The target is a bacterial 3-deoxy-D-manno-octulosonate 8-phosphate phosphatase.

Target sequence: MTIKLFLTDVDGVLTDAGMYYTESGDEFKKFNTHDGMGIRLLMQRGVKTGFITSESTRIVERRAAKLKIDYLYQGTWKKLDAAREICAKENISLAETAYIGDDVNCLELLSHVGLAACPANALPKIMAIPNIIHLEKRGGEGAVREFAELIMERYLA

Starting nanobody, numbered sequentially along the chain: QVQLVESGGGLVQAGDSLRLSCAASGRIWLLFLIAWFRQAPGKEREFVAAITRVLGRRYYADSVRGRFTISKDNAKNTVNLRMNSLKSEDTAIYYCAARTRVGGIGEFDVEEYDYWGQGTQVTVSS

This is the structural model for those sequences.
């Protein structure tokens, strides 16, 4: 099996699932540089990349633009629909899609992709998905890099 | 599916101002960048201005920089183009367009936009 599309959730996957607010009402998120490089390495190997999130923040748009990923879908709970849209546009199947998610809103998509993974902080219901890869790293602490390395090692032919 | 509908076009005199609006409906979460293009008679469709849907980063063609302002209204899912100091050269059909793909290449290229409105005529008389 060859992976042609890499999709990731944001909160709890690229980040630690913490919600960080200031008294002035500003929000911030912490991303991991190793994850960013992992995504860039996949792109250099020809893998299409995307972020899918139920939130809609300027923070995530900035991160996506800096990494020059192919797709950013913010403000949707229908993550399988988002993945299908990318697949149709790129002529890629869900069987050729890798996805990493940590929470119940990822369940449907995790259950339909060819290669599913969850970070160490994933909820038990996510960890129980048949054949899902249990990564050793937590979200925001290199889980996406770990999954990217596995894909490059075993799933790019 | 996404639909884009332009409004606000019309006939004005040189030096006047005009505001165009682009209303987006449907699966707007697909959209990364919303832009205005224009097409004058006998010419190719050219880029005018663009804005990212969430961050609000703005881009302008050199011919309109300083005169046109692109903005968004998230409550109404609209993108607006305020055109000041209009010239006869600004006469064109103005099109709203939207791009789903991220990435720093193609913001100005017609071919990189997935959704298009039907256009609204702007005519500037001297």

All structures and binding effects described here were computed, not measured.

## Mutant 1: L55→W/G56→P

Set against the starting design, the L55→W/G56→P mutant was predicted to bind less well. In CDR2, L55 had rested against target R58 and E61, its backbone hydrogen-bonding to E61, while G56 only grazed that glutamate. The mutant could not be placed reliably on the target. Tryptophan's bulk or proline's rigidity may have disturbed the loop.

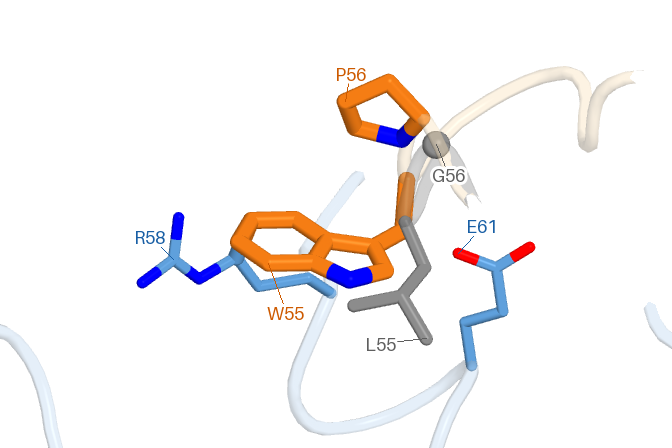
L55→W/G56→P near target R58 and E61, with old side chains in gray, new ones in orange and target residues in blue. In every panel, a dashed line is a polar contact in that particular model; the text follows the consensus of the predictions, so the two can differ.

## Mutant 2: W29→L

The predicted effect of W29→L on binding was negative. This CDR1 tryptophan had lain across target Y73, T76, D81 and A82, and with leucine no dependable binding mode emerged. Leucine is also hydrophobic, so the site probably needs the breadth of the flat indole ring.

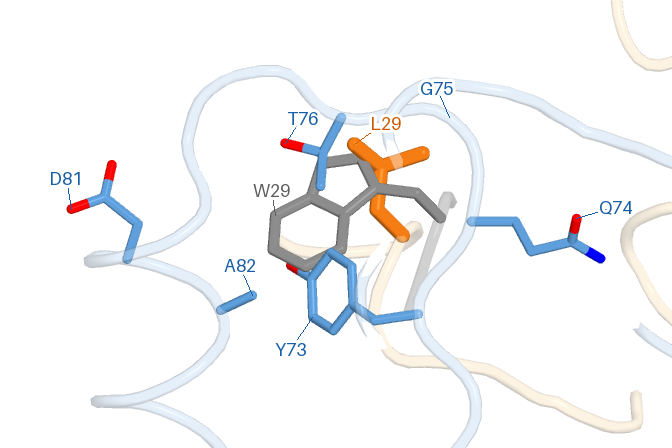
W29→L beside target Y73, T76, D81 and A82.

## Mutant 3: W29→V/G56→N

W29→V/G56→N was predicted to make the binder inferior to the working design, still the starting sequence. Its placement was uncertain. Valine would cover even less of the surface around target Y73 than leucine, though losing glycine's flexibility beside target E61 may also have mattered.

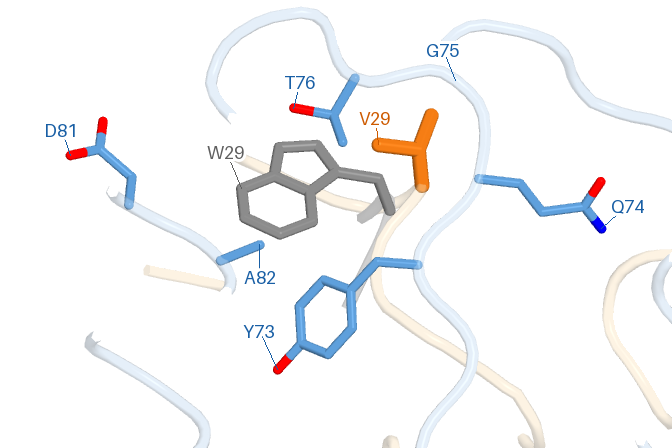
W29→V with target Y73 through T76, D81 and A82.

## Mutant 4: V54→T/D114→W

With V54→T/D114→W, modelled binding deteriorated. V54 had touched target T57 and R58 and made a backbone hydrogen bond to E61, while D114 in CDR3 had formed a salt bridge with target K89. No clear docking was found. Threonine makes a nonpolar contact more polar and tryptophan cannot pair with lysine's charge as aspartate does, so either could be responsible.

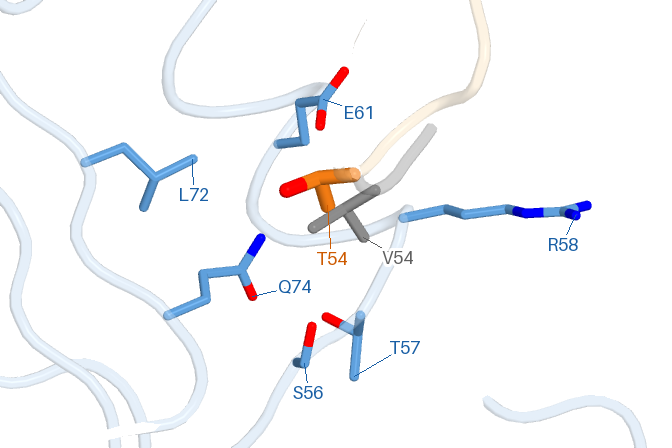
V54→T overlaid on the earlier pose, near target T57, R58 and E61.

## Mutant 5: L55→A

With L55→A applied, predicted binding was greatly enhanced, and this became the working design. Alanine kept the contacts with target R58 and E61, including the backbone hydrogen bond, and neighboring V54 now reached target Q74. Leucine's extra carbons were apparently unnecessary, and removing them may have let CDR2 settle more comfortably against the helix.

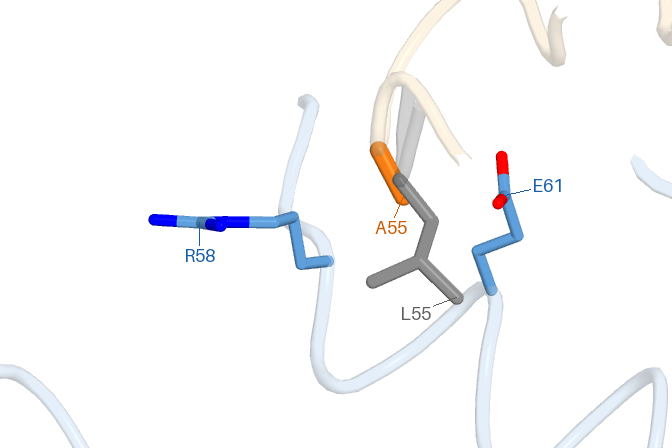
L55→A against target R58 and E61.

## Mutant 6: T100→Y

In the T100→Y mutant, the binder's computed hold on the target was much weaker. This CDR3 threonine had only brushed target Y71, Y73 and K89, and tyrosine left the complex poorly defined. A light contact need not mean spare room: the ring probably did not fit.

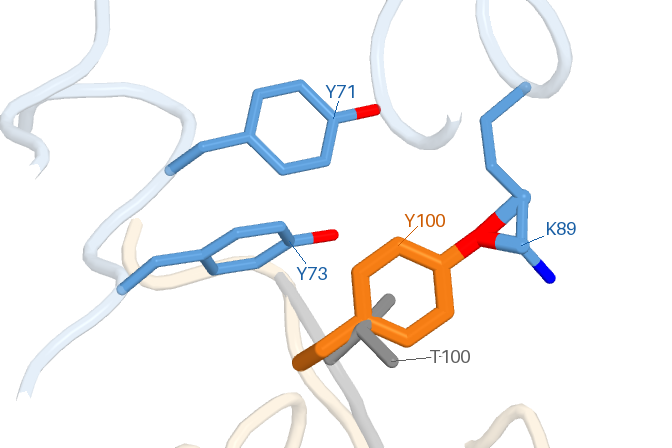
T100→Y among target Y71, Y73 and K89.

## Mutant 7: W29→Y/A55→T

Compared with the working design, W29→Y/A55→T was predicted to bind far less well, with no trustworthy orientation. Tyrosine offers a smaller ring to target Y73, T76 and A82, while threonine adds a branch beside target R58 and E61, where trimming had helped. Their effects could not be separated.

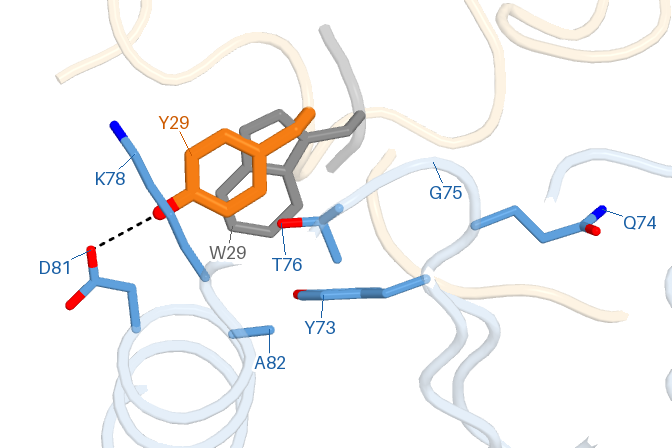
W29→Y near target Y73, T76, K78 and A82.

## Mutant 8: F32→S/R101→L

The modelled effect of F32→S/R101→L was strongly negative. F32 in CDR1 had leaned on target E61 and L72. R101 in CDR3 had touched target Y71 and formed a salt bridge with D70, despite the like charge of nearby target K48. The mutant had no convincing fit, plausibly because it gave up both an aromatic surface and a charge pair.

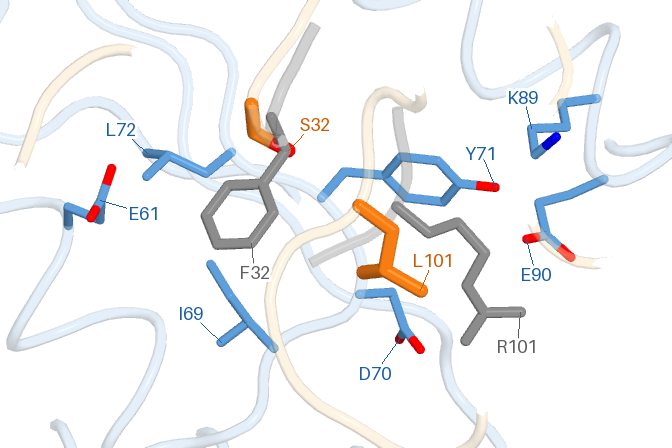
F32→S/R101→L overlaid on the earlier pose, with target E61, D70, Y71 and L72.

## Mutant 9: R53→S/V102→M

R53→S/V102→M was expected to bind less well than the working design. R53 had hydrogen-bonded to the backbone of target Q74, whereas serine made no lasting contact. M102 kept valine's backbone hydrogen bond to target D70 and its contacts with Y71 and L72, trading packing against D70 for A64 and A65.

Elsewhere, W29 exchanged target Y73 for K78, and V54 lost target T57. Methionine's longer reach evidently did not rescue the pair, though either substitution could have caused these shifts.

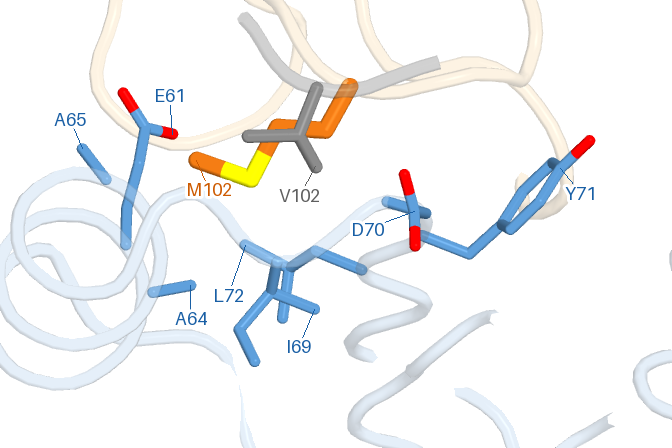
V102→M among target A64, A65, D70, Y71 and L72.

## Mutant 10: W29→N/R101→D

With W29→N/R101→D, predicted binding deteriorated sharply, and no reliable complex was obtained. Asparagine is small and polar where tryptophan had covered target Y73, T76 and A82. Aspartate at binder position 101 might suit target K48, but would be expected to repel D70, arginine's former partner.

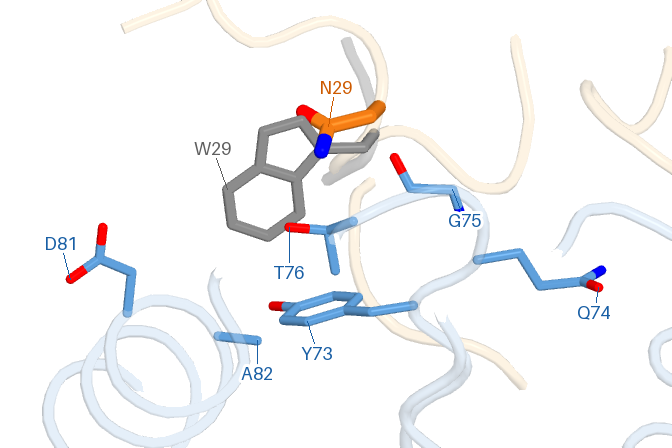
W29→N overlaid on the earlier pose, beside target Y73, T76 and A82.

## Mutant 11: F32→L/T100→R

With F32→L/T100→R applied, modelled binding was greatly reduced and the docking was ambiguous. Leucine removed the ring that had met target E61 and L72. Arginine brought bulk to a position where tyrosine had fared badly, along with a positive charge near target K89. Either substitution might account for the decline.

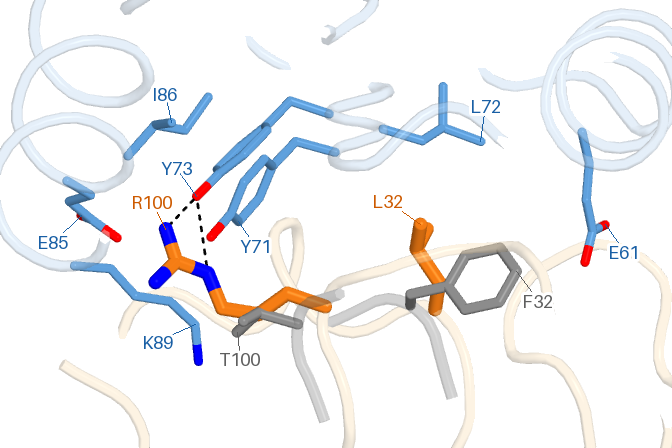
F32→L/T100→R with target E61, Y71, L72, Y73 and K89.

## Mutant 12: R101→F/V102→L

In the R101→F/V102→L mutant, the predicted grip was far weaker, and the binding mode was unresolved. Phenylalanine cannot replace arginine's salt bridge to target D70. Leucine could in principle keep valine's backbone hydrogen bond, but its different shape may have sat poorly against target D70, Y71 and L72.

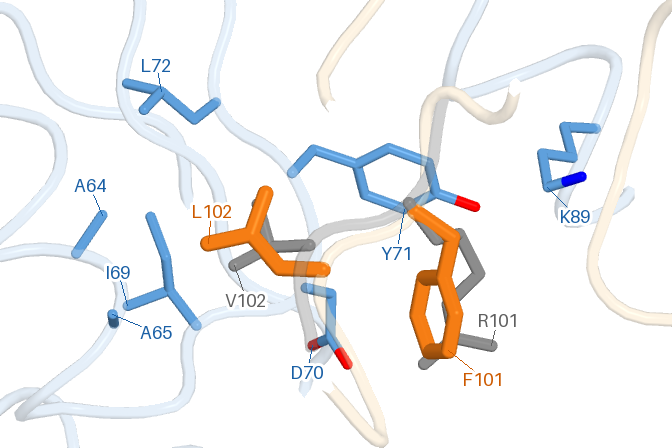
R101→F/V102→L near target D70, Y71 and L72.

## Mutant 13: R57→D/G103→R

Set against the working design, R57→D/G103→R was predicted to bind better, and both substitutions were carried forward. Neither original residue had made a steady contact. In CDR2, D57 formed a salt bridge with target R62, although it also lay near the like-charged E61. In CDR3, R103 made a salt bridge with target D70 and a backbone-to-backbone hydrogen bond with I69.

V54 lost its contact with target Q74. The new charge pairs probably outweighed these costs, but their individual shares were unknown.

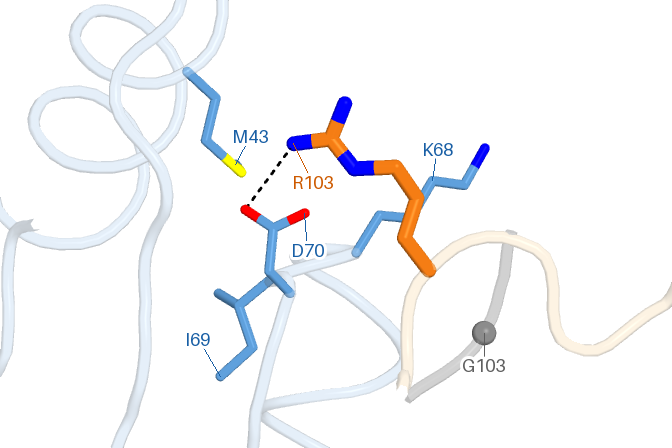
G103→R beside target K68, I69 and D70.

## Mutant 14: L30→S/I105→F

The predicted effect of L30→S/I105→F was positive, making this the working design. In CDR1, L30 had touched target Y73 and E85, and serine kept only Y73. Binder position 105 made no persistent contact as either residue.

W29 gained a contact with target G75 and a backbone-to-backbone hydrogen bond with Q74, and V54 now packed against target E61. Meanwhile F32 lost target L72, T52 stopped packing against target E61, and V54 lost target S56. A smaller neighbor may have let W29 seat better, but an indirect effect of F105 cannot be excluded.

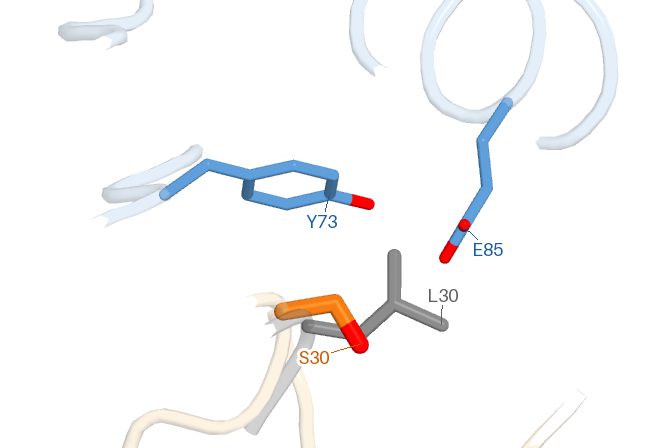
L30→S next to target Y73 and E85.

## Mutant 15: F32→L/D114→V

F32→L/D114→V was predicted to leave the binder far inferior to the working design, without a credible pose. It removed both the ring lying against target E61 and the charge paired with target K89. Each position had appeared in poorer mutants before, but never alone, so neither could take the blame.

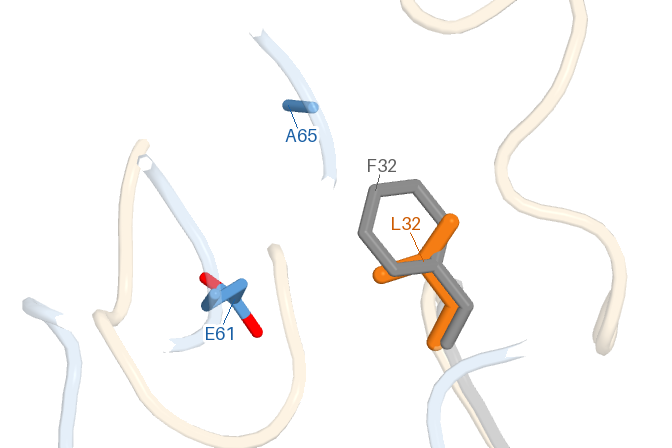
F32→L near target E61 and A65.

## Mutant 16: F32→I/R101→S

With F32→I/R101→S, computed binding fell steeply and the binder's position became uncertain. In the working design, R101 formed salt bridges with target D70 and E90 and a hydrogen bond to Y71. Serine lacks the length and charge for that network, and isoleucine may have been a poor stand-in for the ring against target E61.

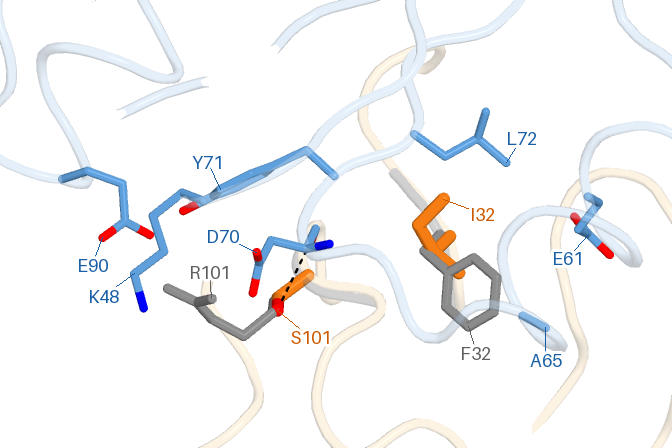
F32→I/R101→S with target K48, E61, D70, Y71 and E90.

## Mutant 17: R103→E

With R103→E applied, predicted binding was reduced. Glutamate preserved the contact with target K68 and the backbone hydrogen bond to I69, but turned the salt bridge with D70 into a meeting of like charges. R101 lost its hydrogen bond to target Y71, V54 shifted its packing from target E61 to S56, and T52 again packed against E61. Because this substitution stood alone, it suggests that the charge facing D70 matters.

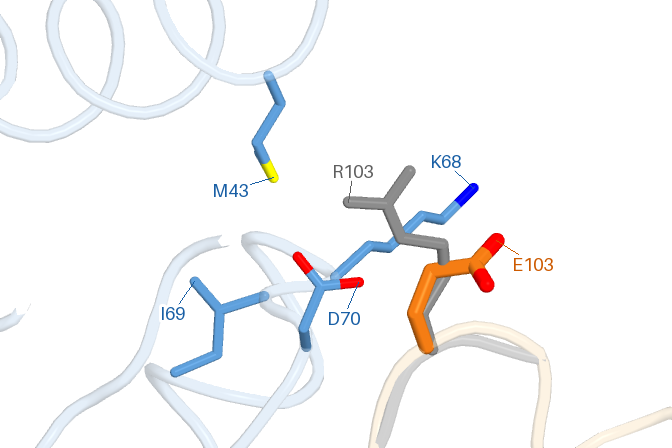
R103→E beside target K68, I69 and D70.

## What the target wants

The best design was mutant 14, carrying L30→S/L55→A/R57→D/G103→R/I105→F. It was predicted to bind far better than the starting nanobody, with a confidently modelled interface.

Final sequence: QVQLVESGGGLVQAGDSLRLSCAASGRIWSLFLIAWFRQAPGKEREFVAAITRVAGDRYYADSVRGRFTISKDNAKNTVNLRMNSLKSEDTAIYYCAARTRVRGFGEFDVEEYDYWGQGTQVTVSS

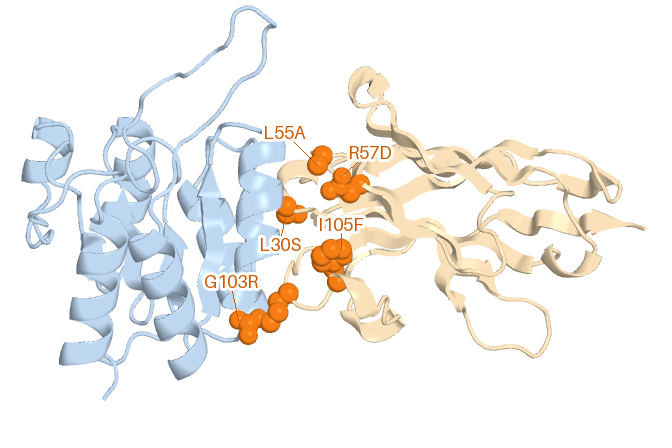
The final complex, with the target in pale blue, the binder in pale orange and side chains that differ from the start as orange spheres.

In CDR1, the predictions favor tryptophan at 29, spread over target Y73, G75, T76 and A82, with serine acceptable beside it at 30. They also support keeping F32 against target E61, although it was only ever changed alongside another residue. R27 paired with target E85 but was never varied.

In CDR2, they favor a small side chain at 55, the clearest single gain. T52 and the backbones of V54 and A55 hydrogen-bonded to target E61, while R53 reached the backbone of target Q74. An acid at 57 can pair with target R62.

In CDR3, they favor arginines at 101 and 103 facing target D70, a compact T100, V102 along target D70 through L72, and D114 opposite target K89. Of these, only positions 100 and 103 were tested alone. The predictions argue against shrinking W29, adding bulk at 55 or 100, and placing negative charge next to target D70.